# Refining a minibinder against a Uma2 family endonuclease

The target is a Uma2 family endonuclease (restriction endonuclease fold) from Micromonospora.

Target sequence: MTPSPTLGHQDIASLLWLWLRAHAPEHLRATQAVGVALDAKNTRQPDVLLRRADVRADRSLLQPEDVVLAVEVVSPGTRRIDRFAKPAEYAAAGIPFYWRIEQDPVHVYAYRLSDRLSLGGERQYELVADSAELIALAEPFEIKLPVAELTG

Starting minibinder: GMSKEEEKEYKERLKLLKQAIKNLPELTEAYIADLKDIRKAFKDGNATEDYIKEKKEHGPLYGKFFKKYIKDIKAFP

The two are predicted to dock like this:
Amino acid sequence: MTPSPTLGHQDIASLLWLWLRAHAPEHLRATQAVGVALDAKNTRQPDVLLRRADVRADRSLLQPEDVVLAVEVVSPGTRRIDRFAKPAEYAAAGIPFYWRIEQDPVHVYAYRLSDRLSLGGERQYELVADSAELIALAEPFEIKLPVAELTG
Amino acid sequence: GMSKEEEKEYKERLKLLKQAIKNLPELTEAYIADLKDIRKAFKDGNATEDYIKEKKEHGPLYGKFFKKYIKDIKAFP
């Protein structure tokens, strides 16, 4: 049985969802608690994601092409290897943006899908920004996220 | 001298190398930390069958990413 997320984890995820709902352009929608079918045998549920707004409301599972950003909040109970395995899975599925959020202190690591494959022919992410204070990005939309917004 | 195309390719290869060089120590630190947690769990009597089963699944993943990053480093000319 997988342990429930901590209160800190849930607070960060919920506050990020709220911020994204308030600031994302109309063609994008922040979503929680919905799985993404990364391939025929691998489904993952990002802690927060940003999807195309035009996905039908009766869908309960997203395809990778529906998802613009996947976000993972790292908790003490998280497998340490997930810092490497989860982004590799999201990148292989072609999801354009990925954020990893560490706790204590809250620190956001923002990645984009690289234009080049790895030498093994695999899609991969590259880090574009990281901060415990302010995340400023041009993609997937103009973002100026004070990290304090994620701590209340 | 290098052509413009060769210079662009070199810059992109260097970017991949820098990513691998950054990722490899982080992966190593994570692996060592997991091993320390396992050692502590045994010392504290907390190494249940479920705990050990979960941790055994991590080893092949570490191996996969070590090979990936080492390959990226070796490919840099």

All structures and outcomes below are computed, so they are predictions that no measurement has verified.

## The binder's two helices

Round 1 tests K68N in the binder's second helix, and predicted binding is greatly reduced. K68 hydrogen bonds to target Q124, whereas the variant cannot be placed reliably on the target at all. Asparagine may lack the reach or charge needed here. The starting design remains the current lead.

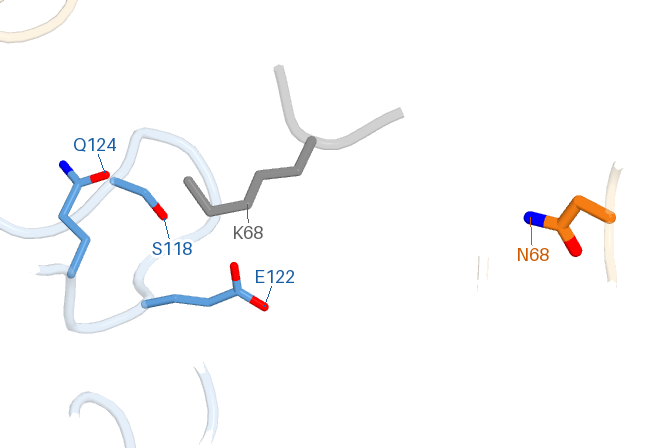
K68N, overlaid on the earlier pose, near target S118, E122 and Q124, with the old side chain gray, the new one orange and target residues blue. Throughout, dashed lines are the polar contacts of just the one model drawn; the text counts only contacts that most of the models share.

In round 2, R13K in the first helix leaves predicted binding essentially unchanged. The arginine only grazes target L119, and the lysine finds no lasting partner. Binder E9 loses its salt bridge to target R116 at no evident net cost. The replacement is not kept.

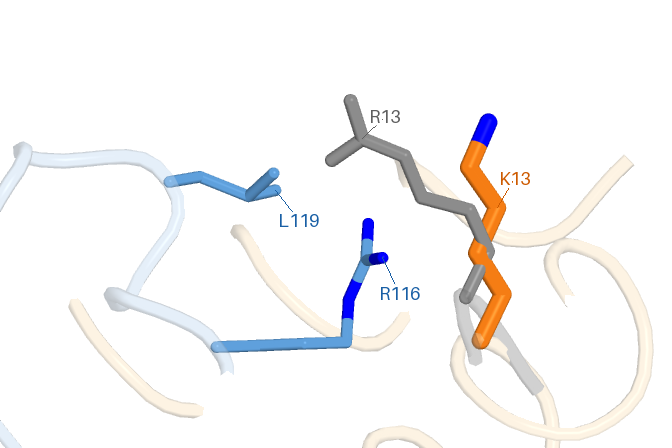
R13K near target R116 and L119.

Round 3 brings P60K, which is strongly favored by the calculation. Neither residue holds a contact with the target, but proline lacks a backbone NH and strains helices, so lysine may let the second helix form more regularly. Elsewhere, binder R13 and L16 settle against target L119 and binder H58 hydrogen bonds to target R79, while binder Q19 leaves target Y125 and E126. This variant becomes the current lead.

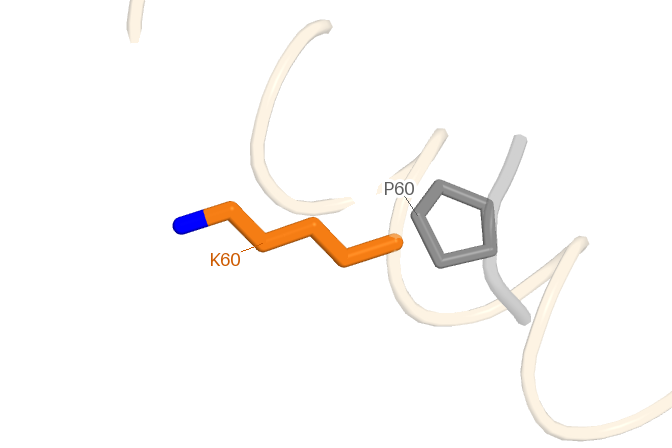
P60K, with no target residue close enough to draw.

## Around target F84 and the L119 loop

L27W, in round 4, is computed to be highly unfavorable and is dropped. L27, in the first helix, rests against target F84, while the tryptophan variant has no dependable binding pose. The larger ring may not fit the space that leucine fills.

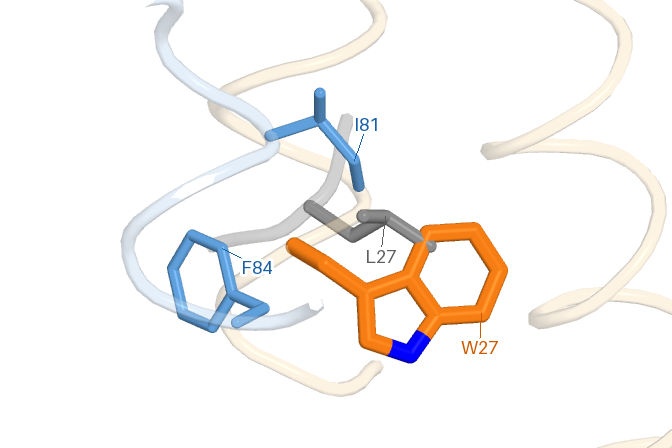
L27W beside target I81 and F84.

Round 5 combines E54D and D72P in the second helix, and predicted binding falls sharply. Binder E54 forms a salt bridge with target R79 that the shorter aspartate does not retain. Binder D72 hydrogen bonds to target S118 and the backbone of G120, whereas proline merely leans on L119 and may distort the helix. Either replacement could contribute, and neither is kept.

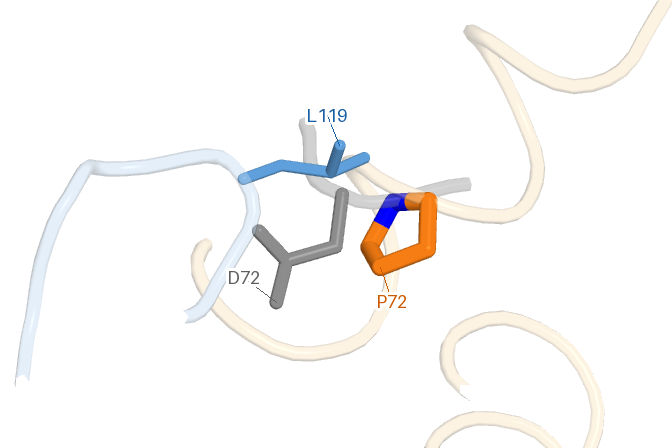
D72P near target L119, with the old binder overlaid on the new pose.

With K68Q in round 6, predicted binding is reduced. In the current lead, K68 forms a salt bridge with target E122, which glutamine hardly reaches. Both neutral amides tried here fare worse than lysine, suggesting that a long, positive side chain suits this acidic neighbor. Lysine stays.

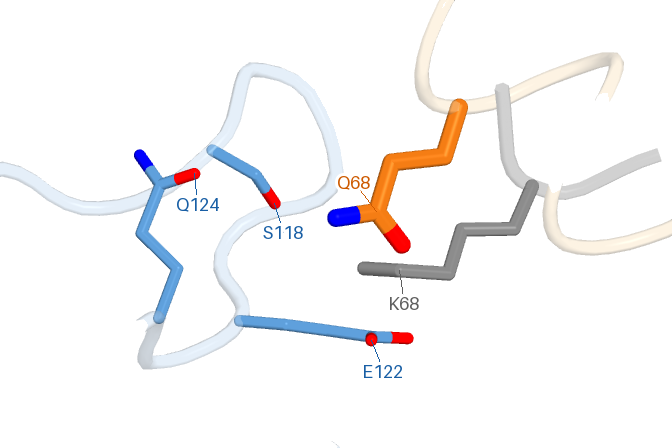
K68Q near target S118, E122 and Q124.

Round 7 pairs L27I with Y62H and is strongly disfavored by the calculation. Binder residue 27 still meets target F84, and residue 62 still meets target I81. However, binder H58 loses its hydrogen bond to target R79 and its packing on I81, and binder D34 no longer lies against target R80. A differently branched side chain or a smaller, more polar ring may unsettle the fit, but their effects cannot be separated. Both are discarded.

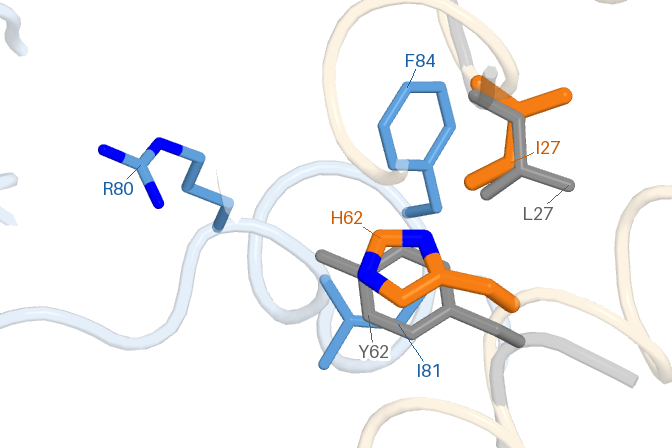
L27I and Y62H around target R80, I81 and F84.

In round 8, A30S and K60P together greatly reduce predicted binding and are rejected. Binder A30 packs against target R80 and K60 has no regular partner, while the variant's placement is too uncertain to assign contacts. Restoring proline reverses round 3 and could explain the loss, so the effect of serine remains unknown.

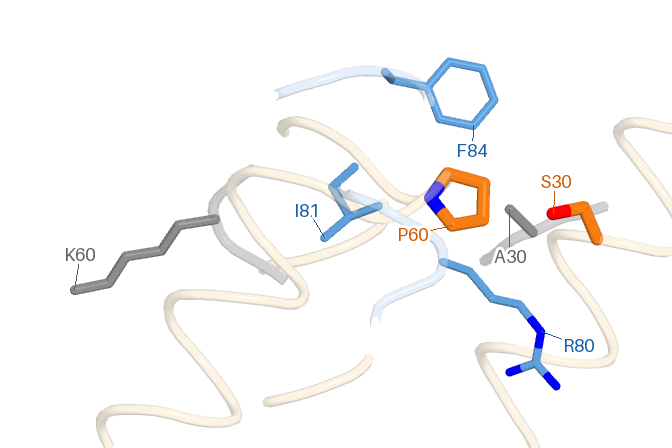
A30S and K60P, overlaid on the earlier pose, with target R80, I81 and F84.

## The binder's C-terminus and the contacts near target R79

Round 9 introduces K74I and P77L at the binder's C-terminal end, and the pair is computed to be unfavorable. Neither position holds a target contact before or after. Nearby, binder K68 loses its salt bridge to target E122 and binder D72 its hydrogen bond to target S118, so the effect may be indirect. The current lead stands.

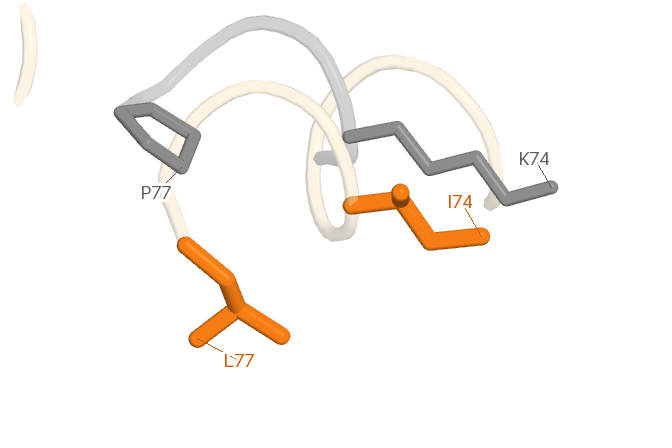
K74I and P77L, with the old binder overlaid on the new pose and no target residue close enough to draw.

Round 10 makes P25G and H58D, and predicted binding is improved. Position 25, in the first helix, stays clear of the target. At position 58, in the second, aspartate turns histidine's hydrogen bond with target R79 into a salt bridge and still packs on target I81. Binder A30 also gains contact with target F84, and binder E54 packs against R79. Charge pairing and the removal of another helical proline are both plausible causes, and neither is tested alone. Both replacements enter the current lead.

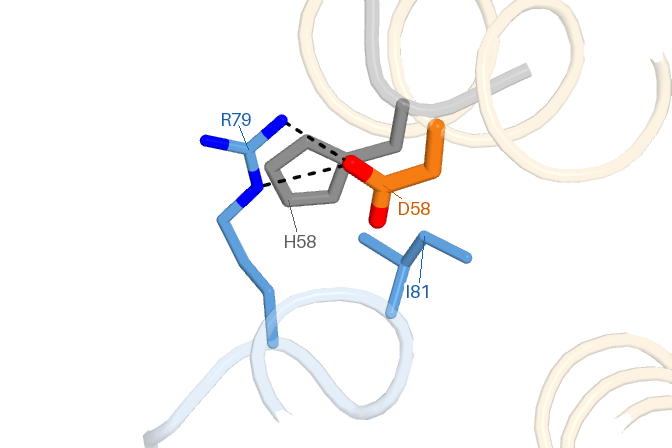
H58D beside target R79 and I81.

For A33K in round 11, the calculation finds little difference. Alanine in the first helix packs on target R80 and hydrogen bonds to it through its backbone. Lysine keeps the packing but not that bond, suggesting some tolerance for a longer side chain. Alanine is retained.

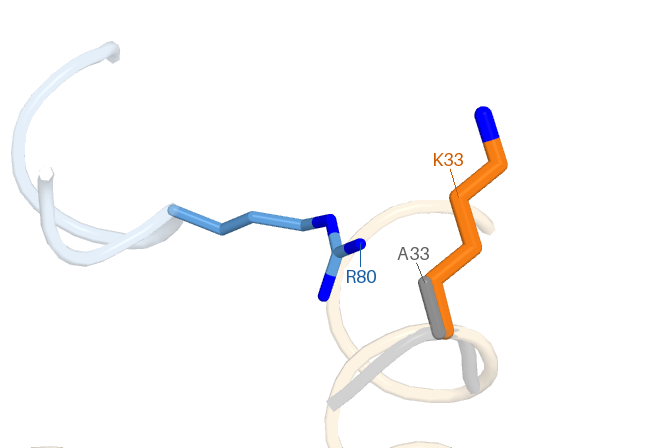
A33K beside target R80.

Round 12 tries E54D alone, with predicted binding about the same. Binder E54 lies against target R79, while aspartate instead contacts target M1 and hydrogen bonds to its backbone. This casts suspicion on D72P in round 5, although the current lead has since gained D58 as a partner for R79. E54 stays.

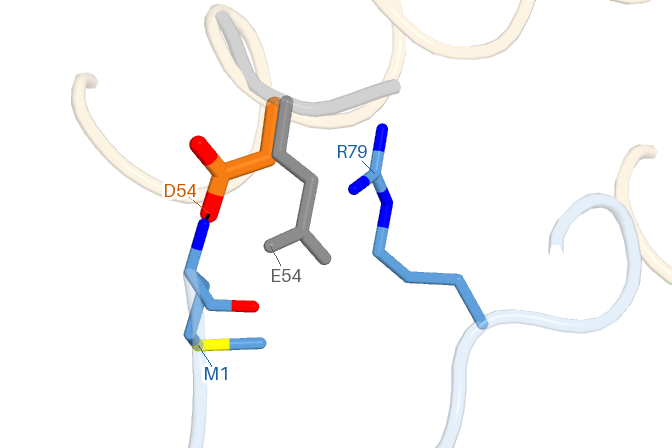
E54D near target M1 and R79.

## The faces toward target F84, R116 and L119

E9A and L27E, in round 13, are computed to be very unfavorable. Alanine removes binder E9's salt bridge to target R116. Glutamate at 27 still touches target F84 but puts a charge against its nonpolar ring, and binder Y69 loses contact with F84. That mismatch is a plausible cause, though the pairing prevents a firm assignment. Neither is adopted.

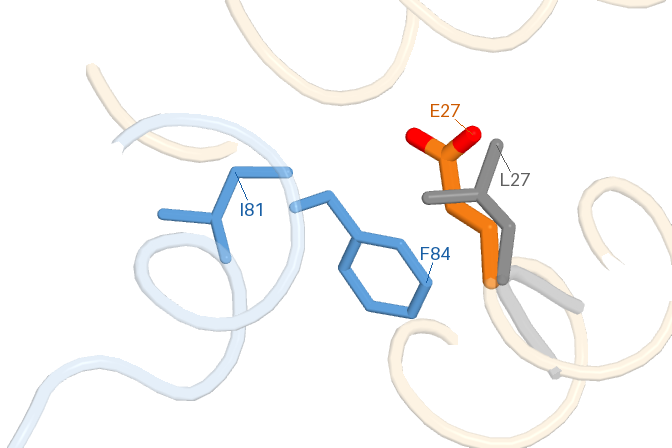
L27E beside target I81 and F84.

Round 14 shortens a first-helix side chain with E26D, and predicted binding is effectively unchanged. Both acids lie against target F84, so the extra length of glutamate appears dispensable. The current lead stays as it is.

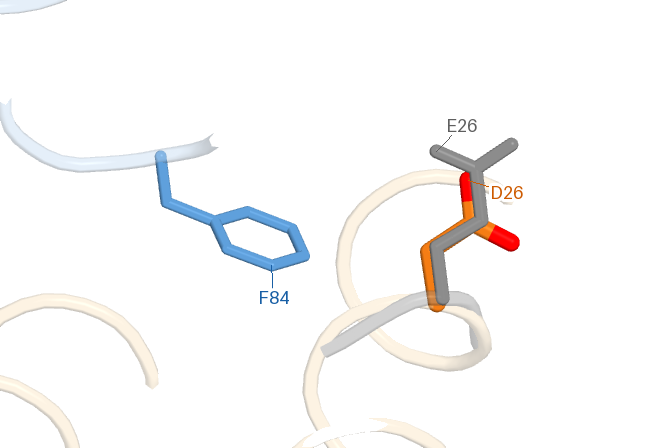
E26D beside target F84.

The calculation is similarly indifferent to A75S in round 15. Near the end of the second helix, both small side chains pack against target L119, and the added hydroxyl makes no new hydrogen bond to the target. Serine is not carried forward.

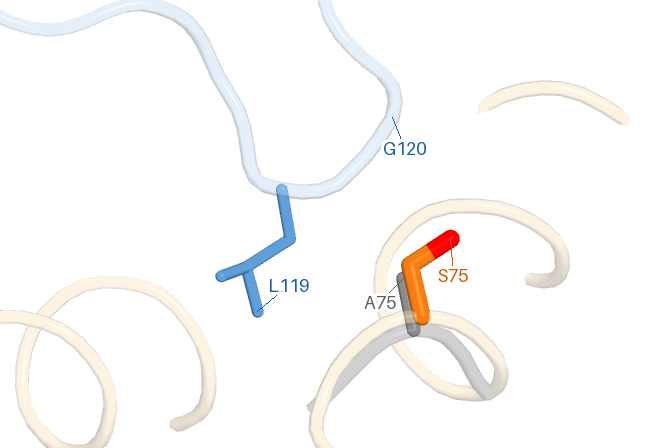
A75S near target L119 and G120.

In round 16, E12R produces no clear change in predicted binding and is not kept. Binder E12 packs on target R116 and forms a salt bridge with it. Arginine preserves the packing but brings like charges together. Tolerance of this reversal suggests that the salt bridge contributes little.

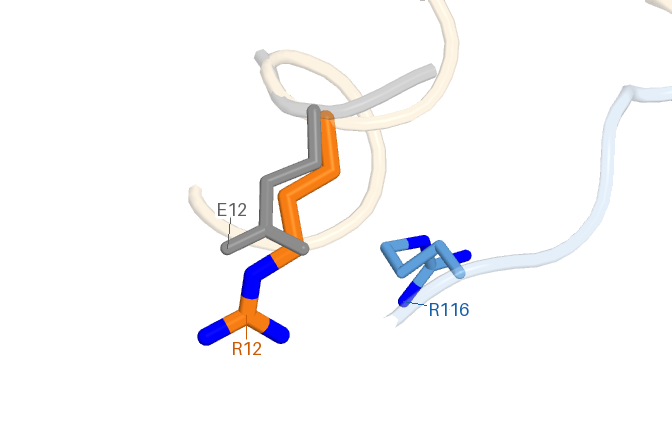
E12R beside target R116.

Round 17 joins E9R and L16V in the first helix and is disfavored by the calculation. Arginine gives up E9's salt bridge to target R116. Binder L16 touches only target L119, whereas valine also touches R116 and S118, and binder Y69 leaves target F84. The broader contact of the smaller residue may reflect a shifted pose rather than a better fit. The loss cannot be assigned to either replacement, and both are dropped.

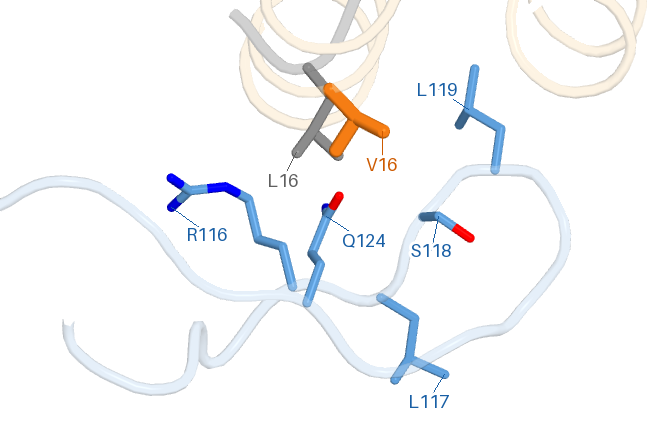
L16V near target R116, L117, S118, L119 and Q124.

## The middle of each helix

T28L, in round 18, is computed to be roughly neutral. Neither threonine nor leucine engages the target from this first-helix position, so the added nonpolar surface has no target partner. Threonine remains.

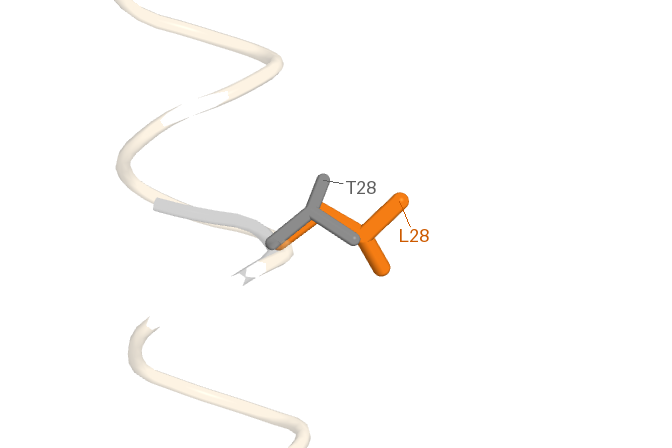
T28L, with no target residue close enough to draw.

Round 19 combines A33P and D58Y, and predicted binding is reduced. Proline still packs on target R80, but alanine's backbone hydrogen bond is gone, and binder A30 also leaves R80. Tyrosine packs on target R79 and I81 and hydrogen bonds to the backbone of R80 and I81, yet gives up the salt bridge to R79. Helix strain, the lost charge pair or both may outweigh the new contacts. Neither replacement is kept.

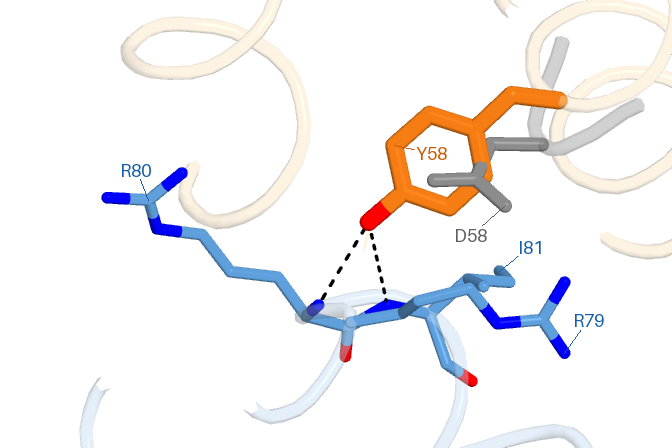
D58Y near target R79, R80 and I81.

## The final interface

The best design is the one from round 10, carrying P25G, H58D and P60K. Its predicted binding is greatly improved over the start, and its interface is modelled with confidence.

Final sequence: GMSKEEEKEYKERLKLLKQAIKNLGELTEAYIADLKDIRKAFKDGNATEDYIKEKKEDGKLYGKFFKKYIKDIKAFP

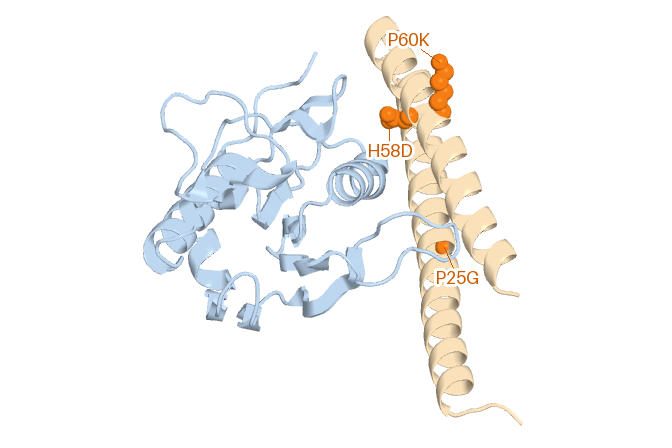
The final complex, with the target pale blue, the binder pale orange and side chains that differ from the start as orange spheres.

The predictions favor a nonpolar center on the target helix bearing I81 and F84. Binder L27, A30, F65 and Y69 surround F84, while L61 and Y62 cover I81. Leucine is the best-supported choice at 27, since every variant that alters it fares much worse, although only tryptophan is tested alone.

Around that center, the favored design matches the target's charges. Acidic binder D34 and D37 pair with target R80, D58 pairs with target R79, and the long, positive K68 pairs with target E122. On the target loop, binder D72 hydrogen bonds to S118 and G120, while binder L16, A75 and F76 pack against L119. Binder E9 and E12 pair with target R116, but these links appear less important. Binder positions 12, 13, 26, 28, 33, 54 and 75 each tolerate the single replacement tried, without gaining from it.

The predictions argue against a bulky ring at binder position 27, neutral amides at 68 and proline within the helices, most clearly at 60. Position 60 gives the largest predicted gain without touching the target, which suggests that well-formed helices matter as well as the contacts they present.